# Minibinder design against an N-acetyltransferase

Target N-acetyltransferase: MKTIDFKMWQLCEKPTIKKQIKRWLKLQEEVPTLWKDCDFESKGIQLLFRNYTNDINEPCLTIASVYLADELQNQGVLKSLLNYVSEKSPWNIIAFEDIGNAHLRDFCIKYGFKPVSSRYPSSFFILHQQESTLSI

Starting binder: MSEREKIYEDYFKKRQEIIKKLRKLYKIYIRDPDNEELEKEIEELFEEYDKLKSEFKKELKELINSQ

Folding the sequences together gives this model.
């Protein structure tokens, strides 16, 4: 699947965030090098995912950017997203890259995420089993 | 109209203009998918869209920080 076709599908079919993530994860099985990064968009939600981050030597589900509209904040959206990706991700690591928001940093610390390295102290990761780490 | 509403309205207007152009070009592209010039034109519109999203996020962040 070409990048143009995927982006046009996002704009024309307006799939849910979960459908977009599911399709991107499927592309990781086929052509991971073409799909290292992916934007997802739905009403009031903008995300950027990567299949890598600095100082982690294996593929990982990296949340590089999160935007939630005001009406979606404090509604459990981020927690629901993490539960979904923990269930569906084929990788052992979930990460947040370059956190600049104190609430997101506090969220990461609360749920057991650790800094990636001393070189990237604003990036956080968690090692999880194939079950949700937030549920355990 | 609040400043937040103005930022959203401006974003959605500009977004819709880009999406209209993309839909028009994509209808042509699906019939001629080996057209490298058309592919480049579509990619440039997606770059414009990415810039618009970045500007939108920046304006909202600046509004929140100014309160």
């Amino acid at each position: 699947m070409k990048t143009i076709d995927f982006k046009m599908w996002q704009l024309c079919e307006k799939p849910t965030i979960k459908k977009q993530i599911k399709r991107w994860l499927k592309l990781q099985e086929e052509v991971p090098t073409l799909w290292k990064d992916c934007d997802f968009e739905s009403k009031g939600i903008q995300l950027l995912f990567r299949n890598y981050t600095n100082d982690i030597n294996e593929p990982c589900l990296t949340i590089a950017s999160v935007y939630l509209a005001d009406e979606l904040q404090n509604q459990g959206v981020l927690k629901s997203l993490l539960n979904y990706v923990s269930e569906k991700s084929p990788w052992n690591i979930i990460a947040f890259e370059d956190i600049g928001n104190a609430h997101l940093r506090d969220f990461c610390i609360k749920y057991g995420f650790k800094p990636v390295s001393s070189r990237y102290p604003s990036s956080f990761f968690i090692l999880h089993q194939q079950e949700s780490t937030l549920s355990i | 109209m609040s400043e937040r509403e103005k930022i959203y309205e401006d974003y959605f207007k500009k977004r819709q203009e880009i999406i209209k152009k993309l839909r028009k070009l994509y209808k042509i592209y699906i019939r001629d998918p080996d057209n490298e010039e058309l592919e480049k034109e579509i990619e440039e519109l997606f770059e414009e869209y990415d810039k618009l999203k970045s500007e939108f996020k920046k304006e909202l962040k600046e509004l929140i920080n100014s309160q």

All structures and outcomes here come from computational prediction, not measurement, and real binding may differ.

## Helix 1 and the target's acidic patch

Carrying R4Q and I19M, the binder is predicted to bind worse than the running best, which is still the starting design. In the binder's helix 1, Arg4 forms salt bridges with target Asp70 and Glu71, and Ile19 rests against target Leu11. The variant has no reliable pose. Lost charge pairing may be responsible, but the two mutations cannot be separated.

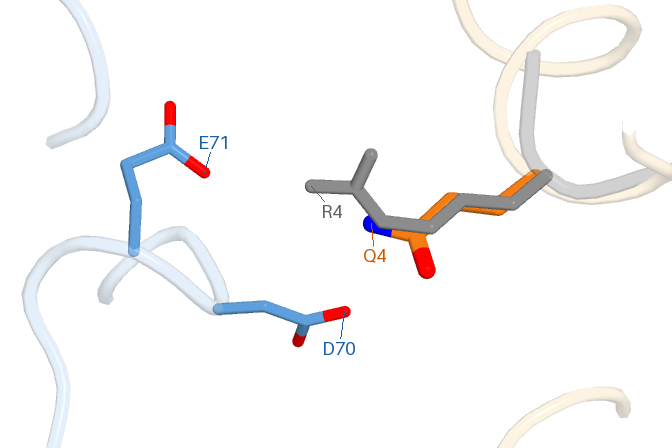
R4Q overlaid on the earlier pose near target Asp70 and Glu71, with the old side chain gray, the new one orange and target residues blue. The close-ups each come from a single predicted structure, whose polar contacts are dashed; a bond that most other predictions lack is treated as absent in the text.

The next step tries R4E alone, likely giving a poorer binder than the running best. Again no dependable pose emerges. Glutamate would put a negative charge beside the target carboxylates that arginine complements, so both results suggest that positive charge helps here.

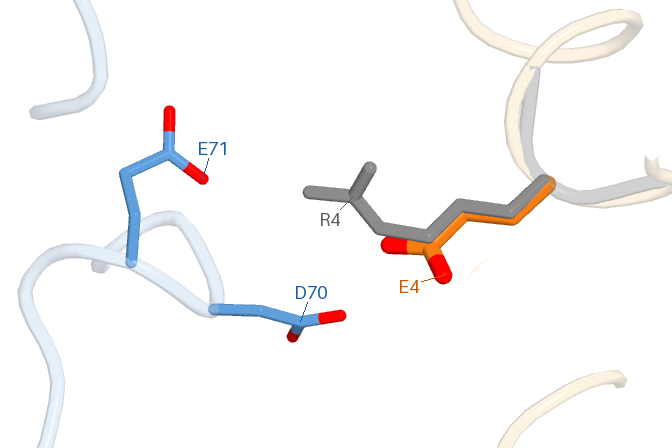
R4E overlaid on the earlier pose near target Asp70 and Glu71.

## The target's strands and N-terminus

Once K53Y is made, the binder is expected to grip the target far more loosely than the running best does. Lys53, in binder helix 2, only grazes target Glu41 and Gln46, and the variant cannot be placed with confidence. So little contact hardly explains the loss, though a rigid ring may fit poorly against these strands.

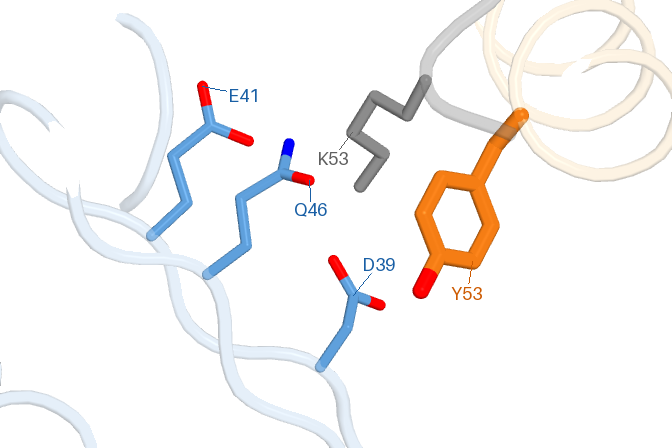
K53Y with target Asp39, Glu41 and Gln46.

From what the model says, Y29T likely diminishes binding sharply. Tyr29, late in binder helix 1, hydrogen-bonds to target Lys2 and leans on Ile4. The variant's pose is uncertain, but threonine is probably too short to do either job.

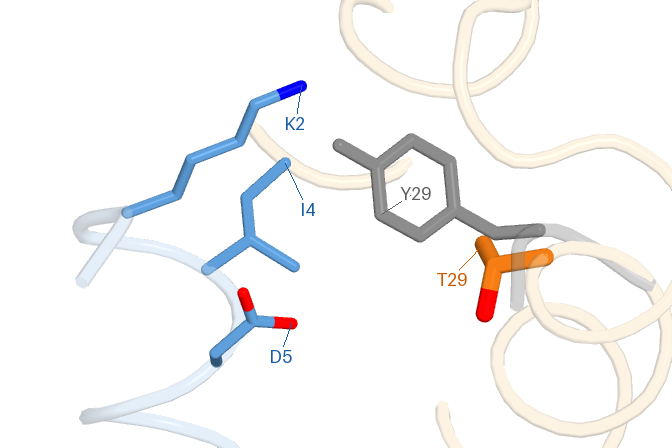
Y29T overlaid on the earlier pose near target Lys2, Ile4 and Asp5.

Relative to the running best, K57M makes the predicted interaction stronger, and it is carried forward. Lys57 in binder helix 2 lies against target Gln46 and hydrogen-bonds to it, whereas Met57 just brushes target Ser65. Elsewhere, binder Ser2 gains a hydrogen bond to target Asp70, and binder Arg4 trades its Glu71 salt bridge for a hydrogen bond to the target's Leu68 backbone. Binder Tyr8 loses its bond to target Tyr67. The gain may come from this rearrangement, or from having an uncharged side chain against the strands.

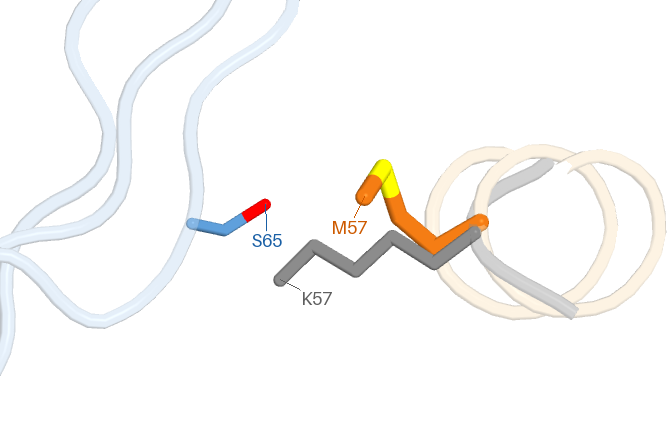
K57M near target Ser65, with the old binder overlaid on the new pose.

When L60F and I64R are introduced into the running best, predicted binding is weakened. In binder helix 2, Phe60 sits against target Tyr67 as leucine does, and Arg64, like isoleucine, scarcely reaches target Gly100. Farther off, binder Arg23 loses its packing on target Cys12. The contacts offer no clear explanation, and neither mutation is kept.

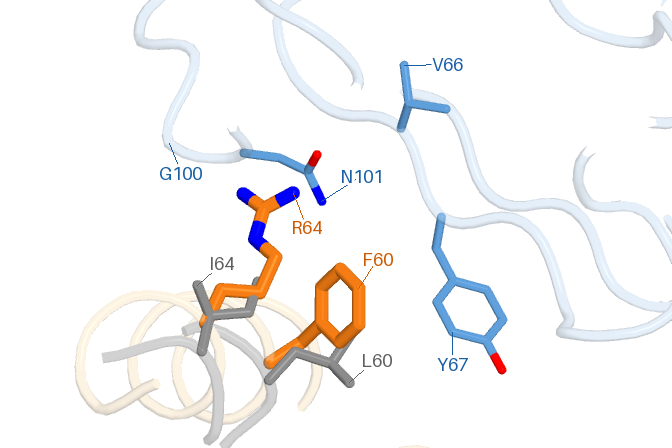
L60F and I64R with target Val66, Tyr67, Gly100 and Asn101.

Carrying D50Q and K53M, the binder is predicted to bind better than the running best, and the pair is kept. In binder helix 2, Asp50 sits close to the like charge of target Asp39, while neutral Gln50 rests on target Trp35. Lys53, by now salt-bridged to Asp39, gives way to a methionine lying across target Trp35, Asp37 and Asp39.

The pose shifts as well. Binder Tyr8 and Tyr11 gain hydrogen bonds to target Ser65 and Asp39 respectively, and binder Phe12 meets target Gln46. Binder Ser2 and Arg4 give up their bonds to target Asp70 and Leu68. Relief of repulsion and added packing are both plausible causes, and neither mutation can be credited alone.

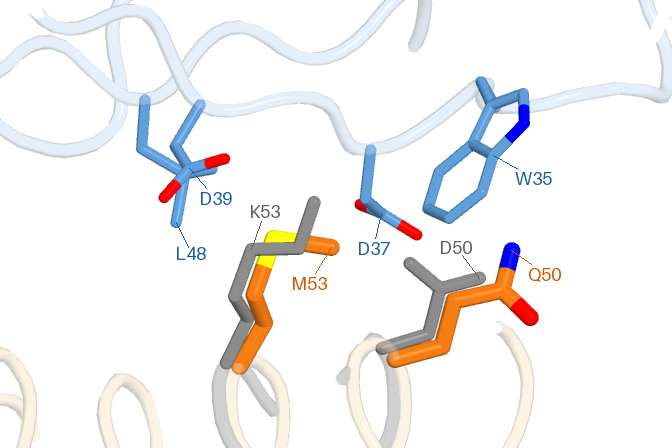
K53M and D50Q near target Trp35, Asp37, Asp39 and Leu48, with the old binder overlaid on the new pose.

E39N with I42N, early in helix 2, likely gives a much poorer binder than the running best. Binder Glu39 pairs with target Lys2 and touches Ile4, while binder Ile42 covers target Ile4 and Met8. No trustworthy pose is found for the variant. The asparagines remove a charge and a hydrophobic side chain together, and either loss could matter.

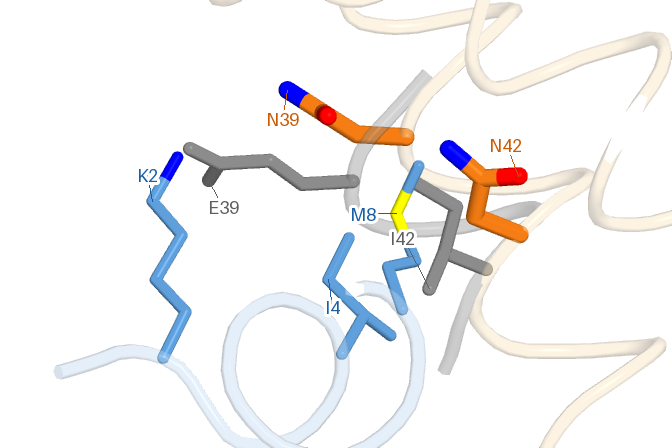
I42N and E39N with target Lys2, Ile4 and Met8.

## The target's first helix and nearby loops

Once R23E and I64M are made, the binder is expected to grip the target more tightly than the running best does, so both are carried forward. Arg23 in binder helix 1 hydrogen-bonds to the backbone of target Leu11 but lies near the positive Lys14. Glu23 gives up that bond, forms a salt bridge with Lys14 and keeps the packing on target Cys12. Met64, like the isoleucine it replaces, now rests on target Asp98 and Gly100. Binder Tyr26 also gains contact with target Glu13, while binder Arg15 loses its salt bridge to target Glu41. Turning repulsion into attraction is the most evident explanation, although R23E is not tested alone.

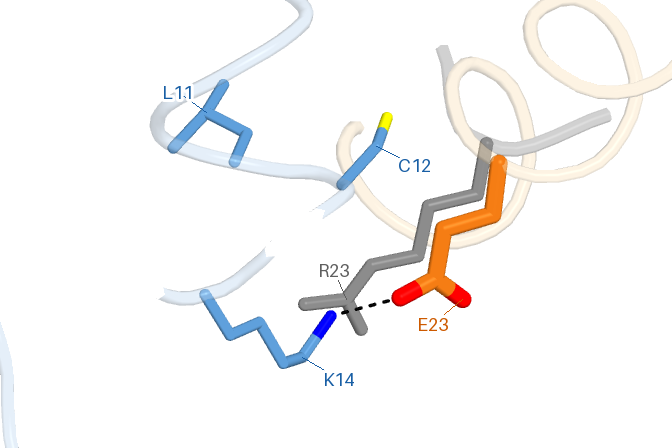
R23E with target Leu11, Cys12 and Lys14.

From what the model says, I19M with P33A likely diminishes binding greatly. Binder Met19 still meets target Leu11. In the loop between the binder's helices, however, the backbone of Pro33 hydrogen-bonds to target Lys2, and Ala33 holds no lasting contact. Proline's rigidity may position that backbone, but I19M could share the blame, as it also appears in the first step.

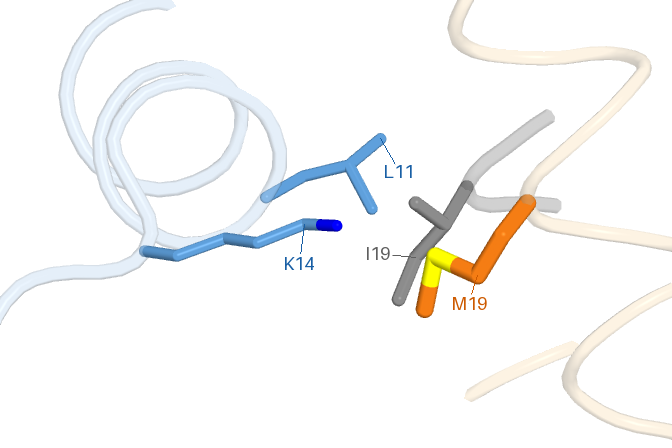
I19M with target Leu11 and Lys14.

Relative to the running best, P33F with K61E makes the predicted interaction much weaker, leaving the pose unresolved. The binder's loop proline is again replaced, this time by a large ring. Lys61 in binder helix 2 is only just within reach of target Asp98, where glutamate would bring a like charge. Either change could contribute.

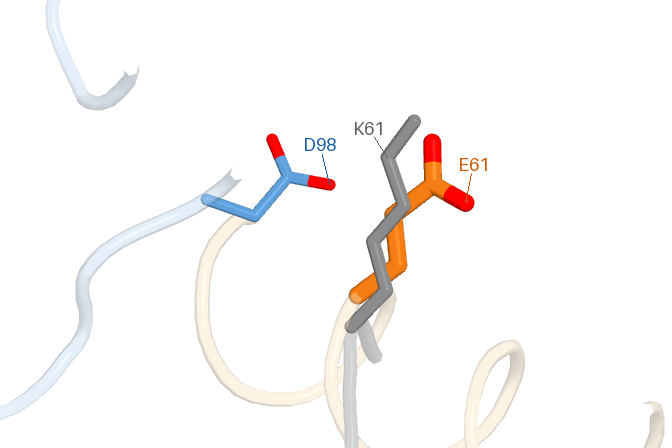
K61E with target Asp98.

When Y26W and M53L are introduced into the running best, predicted binding is greatly weakened. Binder Trp26 keeps tyrosine's packing on target Met8 and Cys12 but loses Glu13, hydrogen bond included. Binder Met53 spans target Asp37, Cys38, Asp39 and Leu48, whereas the shorter, branched Leu53 reaches only Asp39 and Gln46. Binder Tyr49 also comes away from target Trp35. The missing hydroxyl and the reduced reach may both count.

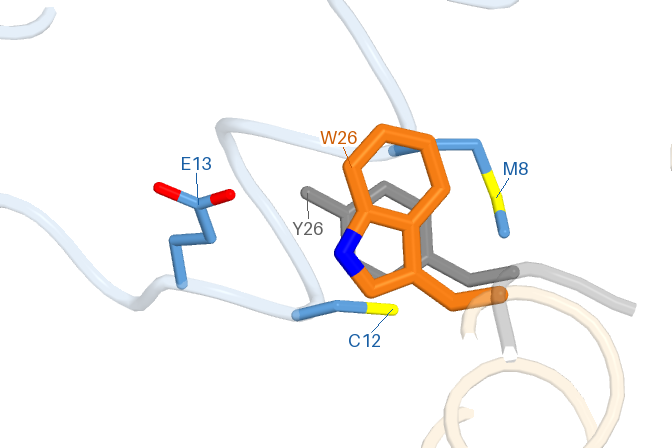
Y26W with target Met8, Cys12 and Glu13.

Carrying E23Y, the binder is predicted to bind far worse than the running best, and it has no convincing pose. Tyrosine cannot reproduce the salt bridge from binder Glu23 to target Lys14, and its ring may crowd target Cys12. This single mutation supports the value of a negative charge here.

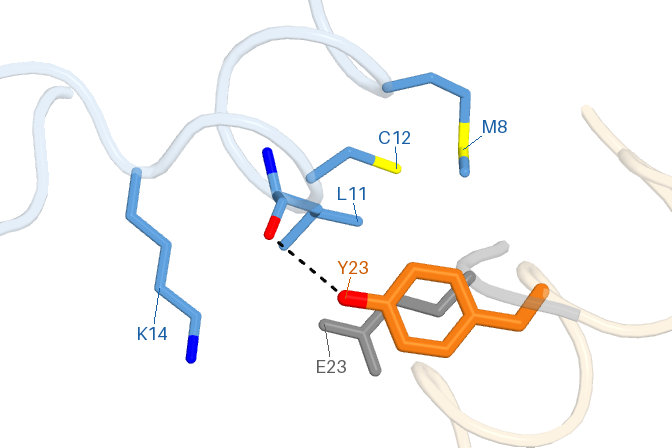
E23Y with target Met8, Leu11, Cys12 and Lys14.

## Around target Asp39 and Cys12

M53H with M64N likely gives a much poorer binder than the running best. Binder His53 retains target Asp39 and Leu48 but not Asp37 or Cys38, and Asn64 no longer holds steadily to target Asp98 and Gly100. Binder Arg15 regains its salt bridge with target Glu41, but hydrogen bonds are lost from binder Arg4, Tyr8 and Tyr11 to the target's Val66 backbone, Ser65 and Asp39 respectively. Both new side chains are shorter and more polar than methionine, which may loosen the fit.

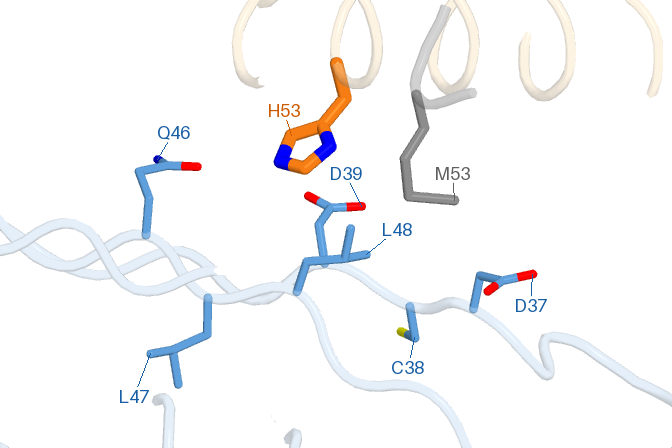
M53H with target Asp37, Cys38, Asp39, Gln46, Leu47 and Leu48.

Once E23R and Y26L are made, the binder is expected to grip the target far more loosely than the running best does. The variant's placement is unreliable. Binder Arg23 would restore the like charge beside target Lys14, and binder Leu26 has no hydroxyl to offer target Glu13. Both fit earlier steps, though their shares are unknown.

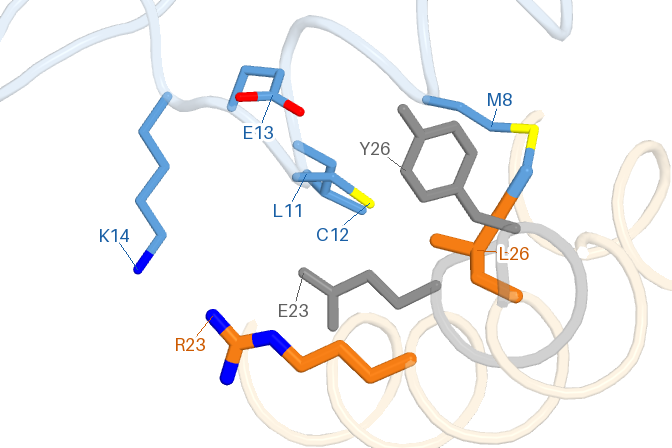
Y26L and E23R with target Met8, Leu11, Cys12, Glu13 and Lys14.

From what the model says, M53W likely diminishes binding. Like histidine, binder Trp53 touches target Asp39 and Leu48 but misses Asp37 and Cys38. Binder Tyr8, Phe12 and Arg15 pick up contacts with target Glu41, and the same helix 1 hydrogen bonds disappear. With position 53 changed alone, this suggests that a flexible chain follows the strand surface better than a ring.

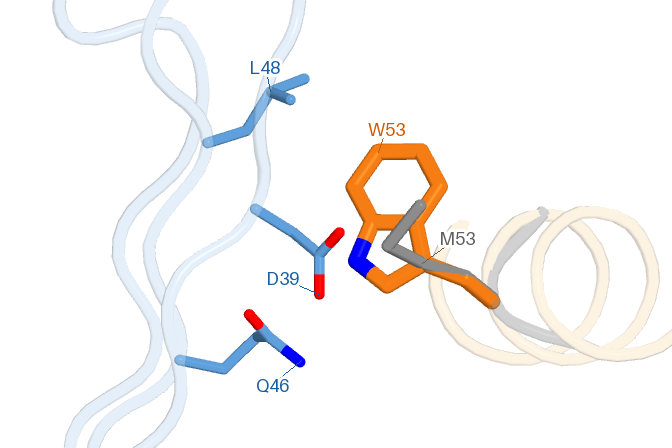
M53W near target Asp39, Gln46 and Leu48, with the old binder overlaid on the new pose.

Relative to the running best, Y49R makes the predicted interaction much weaker. Tyr49 in binder helix 2 nestles against target Lys7, Leu11, Trp35 and Asp39, and hydrogen-bonds to Asp39. Arg49 exchanges this for salt bridges with target Asp39 and Glu41. The pose shifts, giving binder Arg4 and Arg15 salt bridges to target Asp70 and Glu41 but again breaking the helix 1 hydrogen bonds. The added charge pairs apparently cannot make up for these losses.

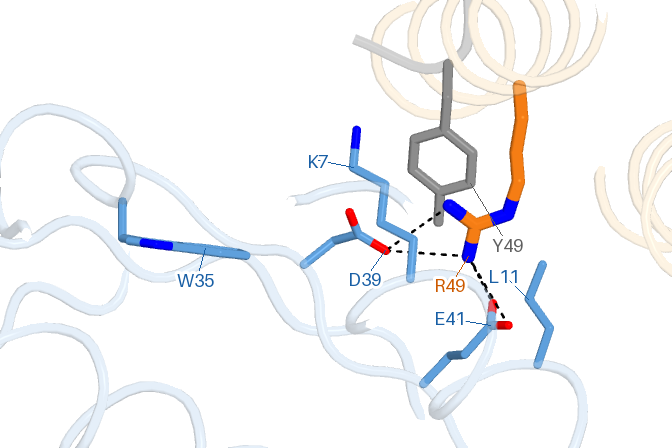
Y49R with target Lys7, Leu11, Trp35, Asp39 and Glu41.

## What the target wants

The overall best design carries R23E, D50Q, K53M, K57M and I64M. It is predicted to bind far better than the starting design, with a confidently modelled interface.

Final binder: MSEREKIYEDYFKKRQEIIKKLEKLYKIYIRDPDNEELEKEIEELFEEYQKLMSEFMKELKELMNSQ

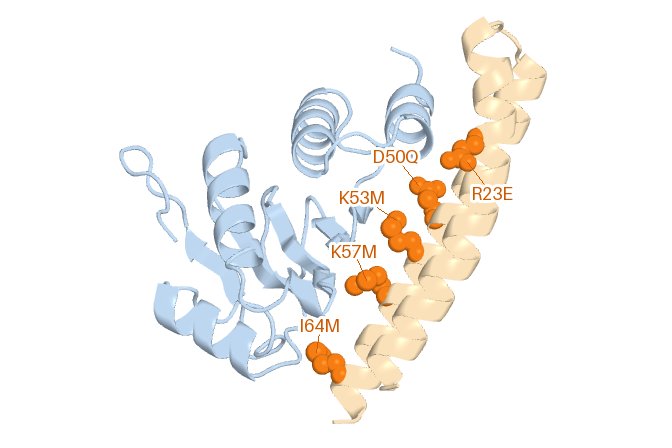
The final complex, with the target pale blue, the binder pale orange and side chains that differ from the start as orange spheres.

The predictions favor hydrophobic and aromatic cover for the target's first helix. Binder Ile19, Leu22, Ile42 and Phe46 supply it around target Ile4, Met8 and Leu11, while tyrosines at binder positions 26, 29 and 49 combine packing with hydrogen bonds.

Along the target's strands, they favor flexible methionines at binder positions 53 and 57, the latter ending up against target Leu48, Ala64 and Ser65, with neutral Gln50 beside target Trp35. The helix 1 hydrogen bonds from binder Arg4, Tyr8 and Tyr11 appear worth preserving. At the edges, the favored design has binder Glu23 facing target Lys14, binder Pro33 and Glu39 holding target Lys2, and binder Met64 on the target's Asp98 to Gly100 loop. The evidence for binder positions 26, 33, 39, 42, 50 and 64 comes only from paired mutations.

The predictions disfavor like charges near target Lys14 and Asp39, rings at binder positions 23 and 53, short polar replacements for packing residues, and giving up a well-seated tyrosine to gain salt bridges.